Designing a minibinder for a Streptomyces condensation domain protein

A binder for this site has to cover greasy side chains while also satisfying the charged groups around them. The target, a condensation domain-containing protein from Streptomyces, presents helices bearing leucines and phenylalanines, interspersed with arginines, glutamates and a glutamine. Burying hydrocarbon is generally favorable, but a polar group that loses its water needs a new partner.

The target sequence is: MGENSVEARLLSRMRRRAEATRIVRADREAGPQPLSFAQQRLWFLDRLTPDSADYLVPTVLRVRGALDVAALGTALTGLVARHEVLRTAFPADDDGTPRQVITAPWPVEVTVHDLRAEADAETRAGEVLRAEATRPFDLDAGRLLRADVVRLADDDQYLLLTLHHIVSDGWSSGILARELRELYAA

The starting binder, 64 residues long, is: MRPEEETRRYDEDIVFIYYFKLDDDGRAVKAIVSAQDLRTGEVERADLDPAGLTPEEVIARNAN

This is the structural model for those sequences.
Amino acid sequence: MGENSVEARLLSRMRRRAEATRIVRADREAGPQPLSFAQQRLWFLDRLTPDSADYLVPTVLRVRGALDVAALGTALTGLVARHEVLRTAFPADDDGTPRQVITAPWPVEVTVHDLRAEADAETRAGEVLRAEATRPFDLDAGRLLRADVVRLADDDQYLLLTLHHIVSDGWSSGILARELRELYAA
Amino acid sequence: MRPEEETRRYDEDIVFIYYFKLDDDGRAVKAIVSAQDLRTGEVERADLDPAGLTPEEVIARNAN
């Protein structure tokens, strides 16, 4: 009765894959790696609702004082270089199974939203922050971190850091902010 | 609200997880099932035809 079920077919495929994996177990540095349980869940949820913002992790900081955007970009690039998970892509293989592929660091660009001439800059800032915090990522392509600066005055701005939850497992917003501050100050 | 997910433990090593996108009537518009080996992290998956069914009905139709 159940042997023709979808579950039965998946079990059969798992057994075949497990046998193939045992054969090539010694080749650990080669090819894409399987996802953790938490990563798989988030990947499937993204596939079900690719426009959803539910699995984006924004961190908003208010920075009083001068902010060197070029130094910030350099610090973010260093952060990505430091942490392999931040530079991981999650493409589907030929069977449609998600895999994780670690990529080289990329130069992280900081997008600046200049609101210094706006009469209602705080309201506009809220709108910009919400729009950027909810803009979807492409898990297949990777680069699952972005940064936006919303400038209110020469010495007053918001910094928005947005990650997809699939690369933020085990992180907190406090840890990310601390490491970025350290790299920025260096 | 949240996309619905349901977990079915098959044995001590294997778990099936169903993921659903629901319409306003609680019927599945999209459905995916995954099988995960808890020891290795290996996964297999299938897209399901939800056929306008509820999550419970989709699971019953596809369970081993």

All structures and binding effects described here are computed predictions, not laboratory measurements. Each round makes one or two substitutions in the baseline, the best binder so far.

Round 1. S34M is predicted to be deleterious. The binder's Ser34, on strand 3, rests against target Phe44, and with methionine there the model cannot place the binder reliably. Methionine usually suits an aromatic neighbor, so the trouble may be a lack of room.

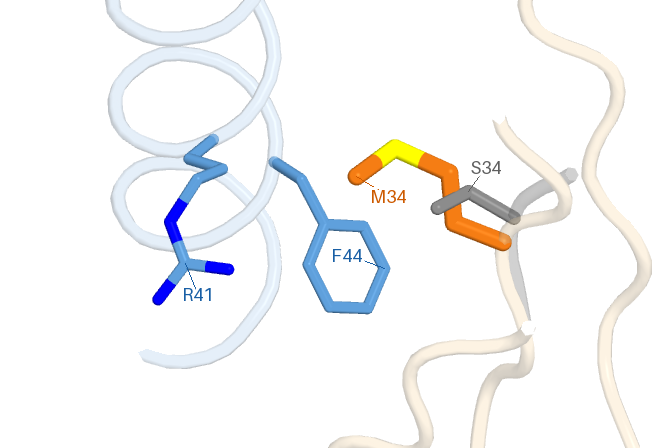
S34M beside target Arg41 and Phe44, with the old side chain in gray, the new one in orange and target residues in blue. Here and below, any dashes link polar atoms that lie close in one sampled model; only those that persist from model to model count as bonds in the text.

Round 2. With P3N and V33Y together, predicted affinity falls. In the binder, Pro3 on strand 1 only grazes target Leu45 and Tyr55, while Val33 on strand 3 sits against target Leu10. The variant has no dependable bound structure. Asparagine may be too polar for its surroundings, or tyrosine too large, but the effects cannot be separated.

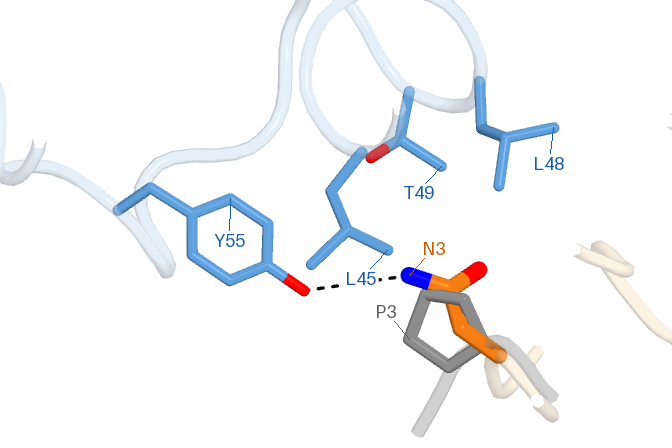
P3N with target Leu45, Leu48, Thr49 and Tyr55.

Round 3. E5Q makes the design less likely to bind, by the model. Glu5, on the binder's first strand, lies along target Arg41 and forms a salt bridge with it. Glutamine keeps the shape but drops the charge, which plausibly weakens that pairing and offers little in return. Its own contacts are uncertain.

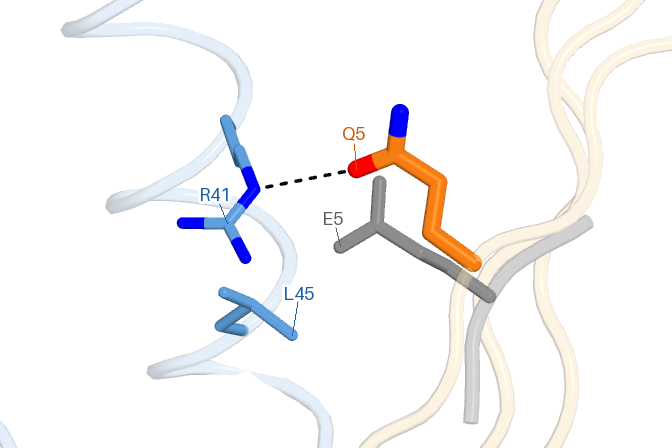
E5Q near target Arg41 and Leu45.

Round 4. Combining E5Y with G41M lowers predicted affinity. The binder again gives up its salt bridge to target Arg41, and Gly41 on strand 4, which only skims target Pro34, Leu35 and Gln40, acquires a long side chain. No clear binding arrangement emerges, and either substitution could be responsible.

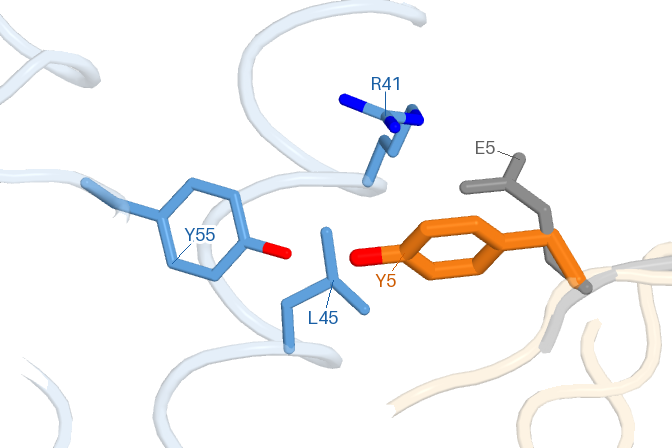
E5Y overlaid on the earlier design's pose, with target Arg41, Leu45 and Tyr55.

Round 5. For Q36M, predicted affinity falls. The binder's Gln36, on strand 3, contacts target Phe37 and hydrogen bonds to target Gln40. Methionine could cover the ring but is a poor hydrogen bond partner. The model leaves the complex unresolved, so a need for a polar tip here is an inference.

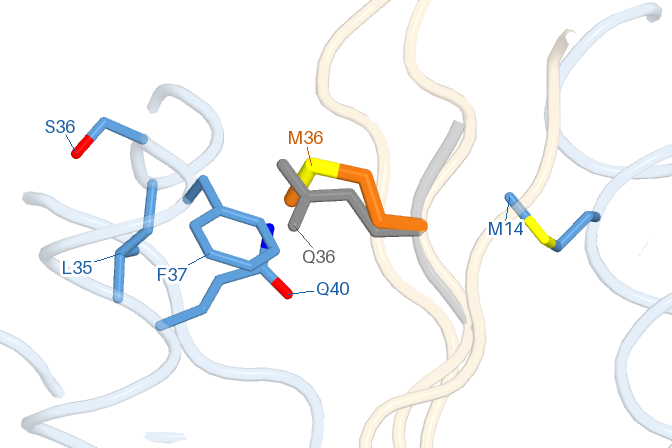
Q36M overlaid on the earlier design's pose, with target Leu35, Phe37 and Gln40.

Round 6. L48I is predicted to be neutral. The binder's Leu48 sits in a loop against target Val6, which isoleucine hardly reaches. Loosening this contact appears tolerable but brings no gain, so leucine stays.

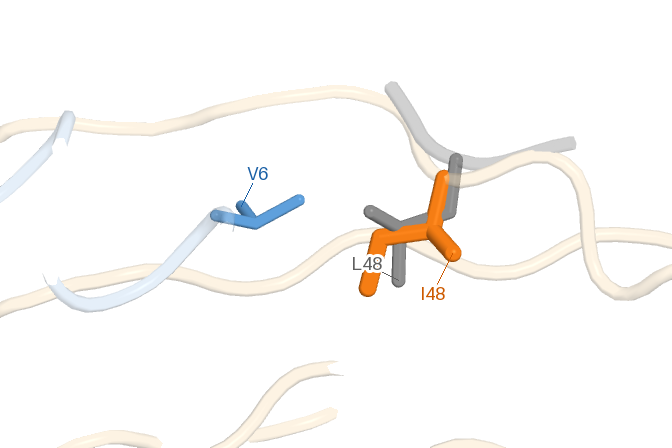
L48I next to target Val6.

Round 7. The pair E5K and A63R is predicted to be deleterious. Lysine puts a positive charge where the binder's Glu5 pairs with target Arg41, and arginine replaces a loop alanine that brushes target Ser5 and Glu7. Repulsion from Arg41 is a reasonable suspect, though with two substitutions and no trustworthy structure it remains unproven.

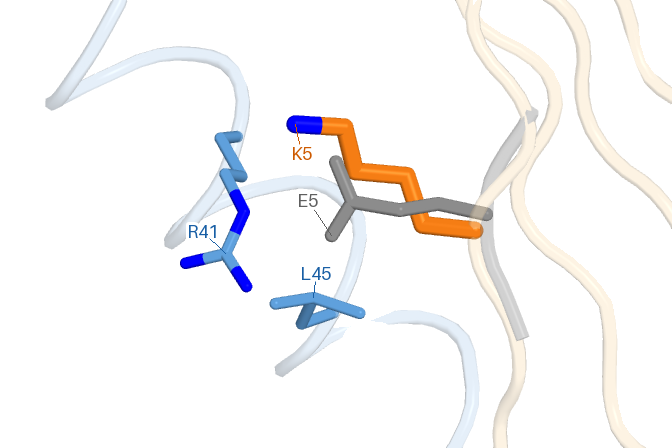
E5K overlaid on the earlier design's pose, with target Arg41 and Leu45.

Round 8. Predicted affinity falls with Y19P. From strand 2, the binder's Tyr19 spreads across target Arg41, Phe44, Leu45 and Leu48, whereas the proline variant finds no convincing fit. Proline removes both the aromatic ring and a backbone NH of the kind that holds strands together, so it may harm the fold as well as the interface.

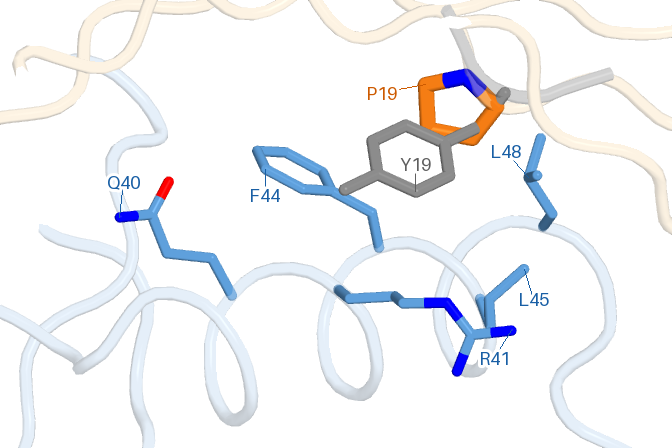
Y19P overlaid on the earlier design's pose, with target Arg41, Phe44, Leu45 and Leu48.

Round 9. Predicted affinity rises with P3I, and this variant replaces the starting design as the baseline. Where the binder's Pro3 makes only glancing contact with target Leu45 and Tyr55, isoleucine settles against target Leu48 and Thr49. Its branched hydrocarbon probably buries more of this nonpolar patch, and it also suits a strand.

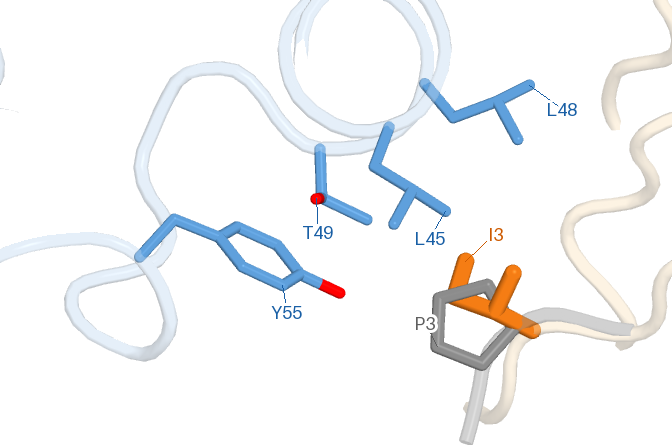
P3I with target Leu45, Leu48, Thr49 and Tyr55.

Round 10. L48M leaves the design less likely to bind, by the model. The binder's loop leucine touches target Val6, but the methionine variant cannot be positioned with confidence. Since isoleucine is tolerated, this spot may prefer a branched side chain to a longer, more flexible one.

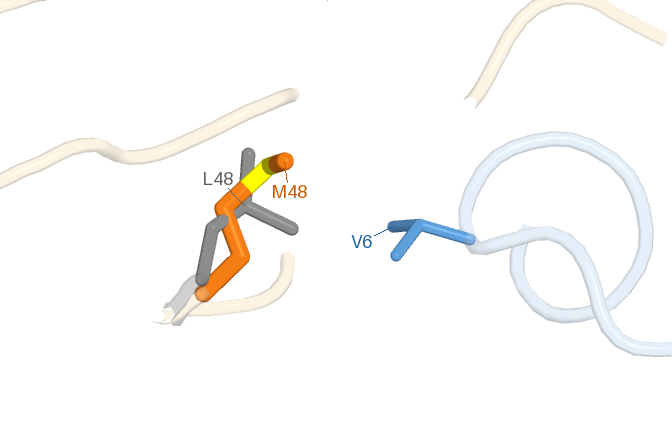
L48M next to target Val6.

Round 11. Y18R is predicted to be strongly deleterious. Tyr18, on the binder's second strand, hydrogen bonds to target Glu7. Arginine looks like a natural partner for that glutamate, yet no reliable complex results. The contacts alone do not explain so large a loss.

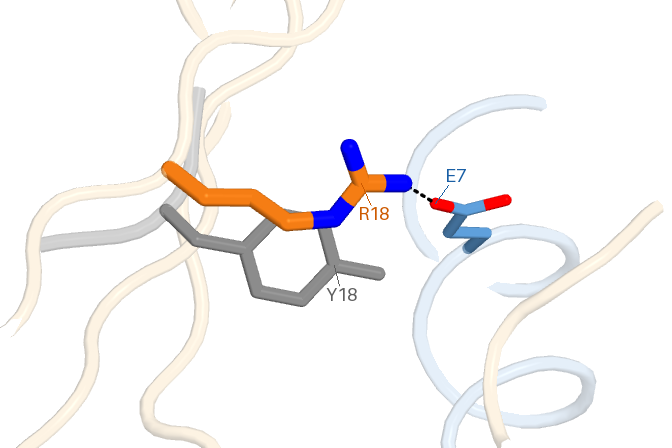
Y18R beside target Glu7.

Round 12. Q36R is predicted to be strongly beneficial and joins P3I in the baseline. Just before this substitution, the binder's Gln36 contacts target Phe37 but lacks its original hydrogen bond to target Gln40. Arginine keeps the ring contact and hydrogen bonds to both Gln40 and the backbone of target Leu35. Binder Tyr19 and Ser34 also gain hydrogen bonds to Gln40, while the backbone of binder Gly41 loses one. Together with the methionine result, this suggests that the position rewards a long side chain ending in hydrogen bond donors.

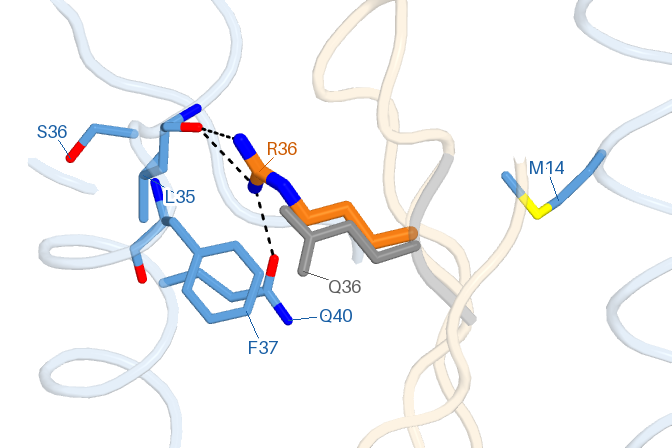
Q36R among target Met14, Leu35, Ser36, Phe37 and Gln40.

Round 13. With E5A, predicted affinity falls sharply. Alanine scarcely reaches target Arg41, so the binder loses the salt bridge and most of the side-chain contact that glutamate provides. Binder Tyr19 also slips off target Leu48. Removing charge and bulk at once probably accounts for the size of the loss.

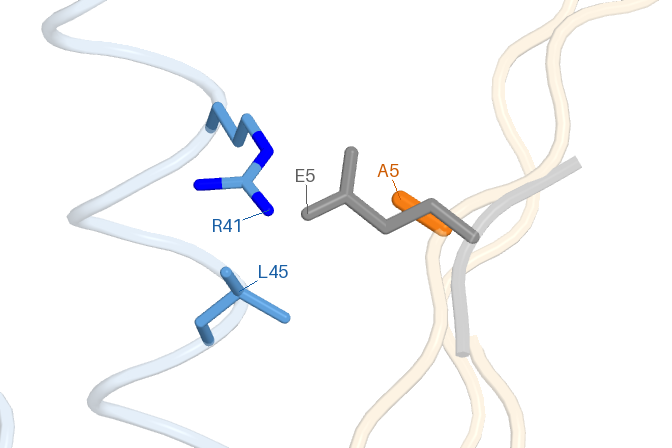
E5A near target Arg41 and Leu45.

Round 14. K30G leaves predicted affinity about the same and is not kept. The binder's Lys30, on strand 3, hydrogen bonds to the backbone of target Leu48, a residue that glycine only brushes. Elsewhere, binder Leu38 gains contact with target Phe37, while binder Tyr19 and Val43 lose touch with target Leu48 and Gln40, respectively. The lysine's bond may be worth little, or the shifts may offset one another.

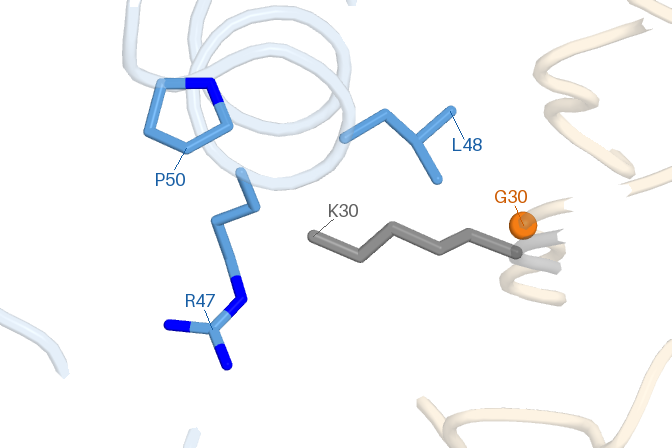
K30G with target Arg47, Leu48 and Pro50.

Round 15. E5I is predicted to be neutral, so glutamate stays. Isoleucine cannot form the salt bridge, but it still lies against target Arg41 and adds target Leu45. Meanwhile, binder Ile3, Tyr19 and Val43 lose their respective contacts with target Thr49, Arg41 and Gln40. Well-fitted hydrophobic contact can apparently stand in for the charge, a trade that polar glutamine and small alanine seem unable to make.

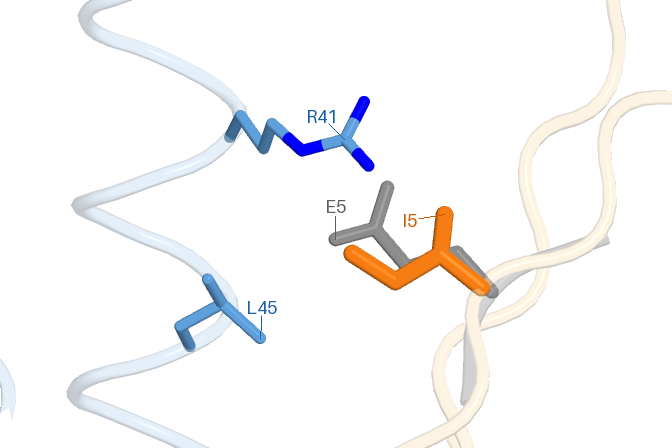
E5I near target Arg41 and Leu45.

Round 16. I32G makes the design far less likely to bind, by the model. The binder's Ile32, on strand 3, spans target Phe44 and Leu48, whereas glycine holds no lasting contact. Binder Ile3 also leaves target Leu48, binder Val43 leaves target Phe44, and binder Tyr19 loses its hydrogen bond to target Gln40. Glycine probably both uncovers the hydrophobic patch and loosens the strand.

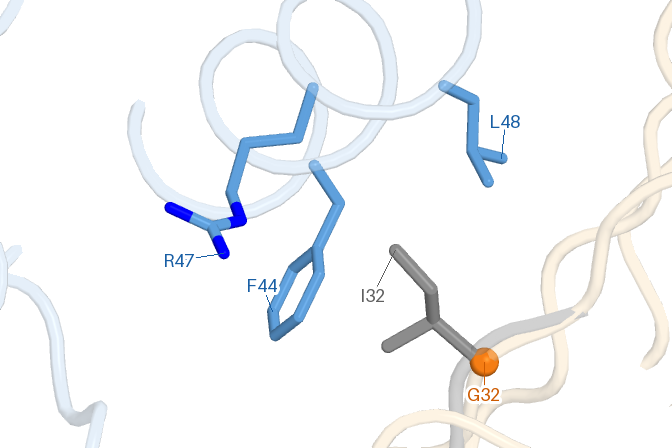
I32G with target Phe44, Arg47 and Leu48.

Round 17. Y19Q and E42D together send predicted affinity steeply down. In the baseline, binder Tyr19 hydrogen bonds to target Gln40 and leans on target Arg41, Phe44 and Leu48, while Glu42 on binder strand 4 forms a salt bridge with target Arg99. The variant's placement is uncertain. Losing the ring is a plausible cause, in line with round 8, but the shorter reach of aspartate may also matter.

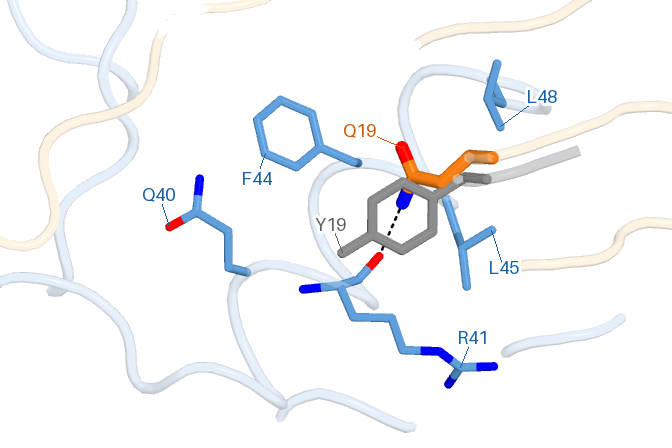
Y19Q among target Gln40, Arg41, Phe44, Leu45 and Leu48.

Round 18. I32A and R45G together raise predicted affinity, and both enter the baseline. Binder Ala32 gives up target Leu48 but, unlike glycine there, still touches target Phe44. On strand 4, binder Arg45 contacts target Trp43, Phe44 and Gly96 and hydrogen bonds to the Gly96 backbone, but it also holds a positive charge near target Arg47. Gly45 sheds those interactions, keeps a backbone hydrogen bond to target Arg13 and adds one to target Thr97. Binder Glu44 also bonds to Thr97, and binder Leu38 and Val43 pick up target Phe37 and Pro98, respectively. In exchange, binder Tyr19 parts from target Leu48, Val43 from target Phe44, and Glu42 from target Arg99. Relief of repulsion and a closer fit to the target's loop may explain the gain, but neither substitution is tested alone.

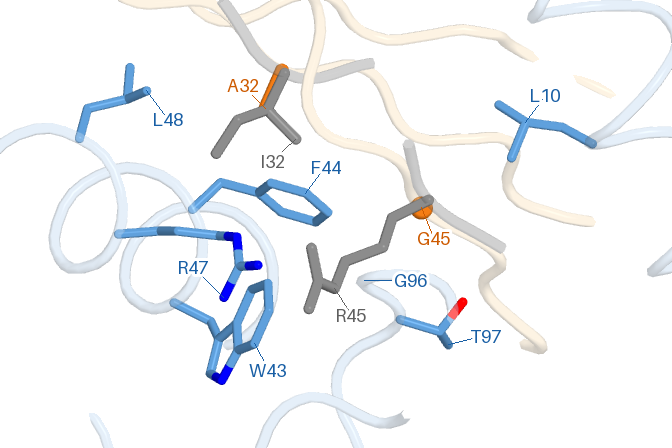
R45G and I32A with target Trp43, Phe44, Arg47, Leu48, Gly96 and Thr97.

The best design overall carries P3I, I32A, Q36R and R45G. It has a confidently modelled interface and is predicted to be far more likely to bind than the starting design.

Its sequence is: MRIEEETRRYDEDIVFIYYFKLDDDGRAVKAAVSARDLRTGEVEGADLDPAGLTPEEVIARNAN

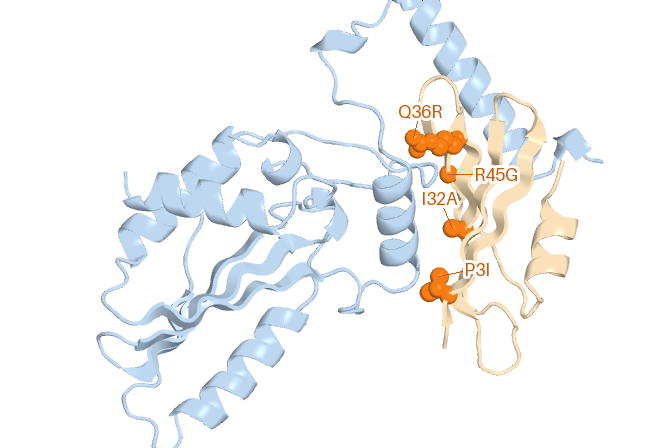
The whole final complex, with the target in pale blue, the binder in pale orange and the side chains that differ from the start as orange spheres.

The predictions favor a binder that covers the target's Phe44 and Leu48 while supplying hydrogen bonds to its Gln40. In the binder, that means a branched hydrophobe at position 3, tyrosine at 19, a small polar serine at 34 and, as the clearest single gain, arginine at 36. Position 32 appears to need at least a methyl group against target Phe44, and alanine there is favored in combination with glycine at 45, whose backbone reaches target Arg13 and Thr97.

Around this center, the model prefers tyrosine at binder position 18 facing target Glu7, leucine or isoleucine at 48 near target Val6, and either glutamate or isoleucine at 5 against target Arg41. It disfavors glutamine or alanine at 5, arginine at 18, proline at 19, glycine at 32, and methionine at 34, 36 or 48. At this site, adding hydrocarbon or an opposite charge seems insufficient by itself, and the predictions favor side chains whose shape and hydrogen bonding also suit their neighbors.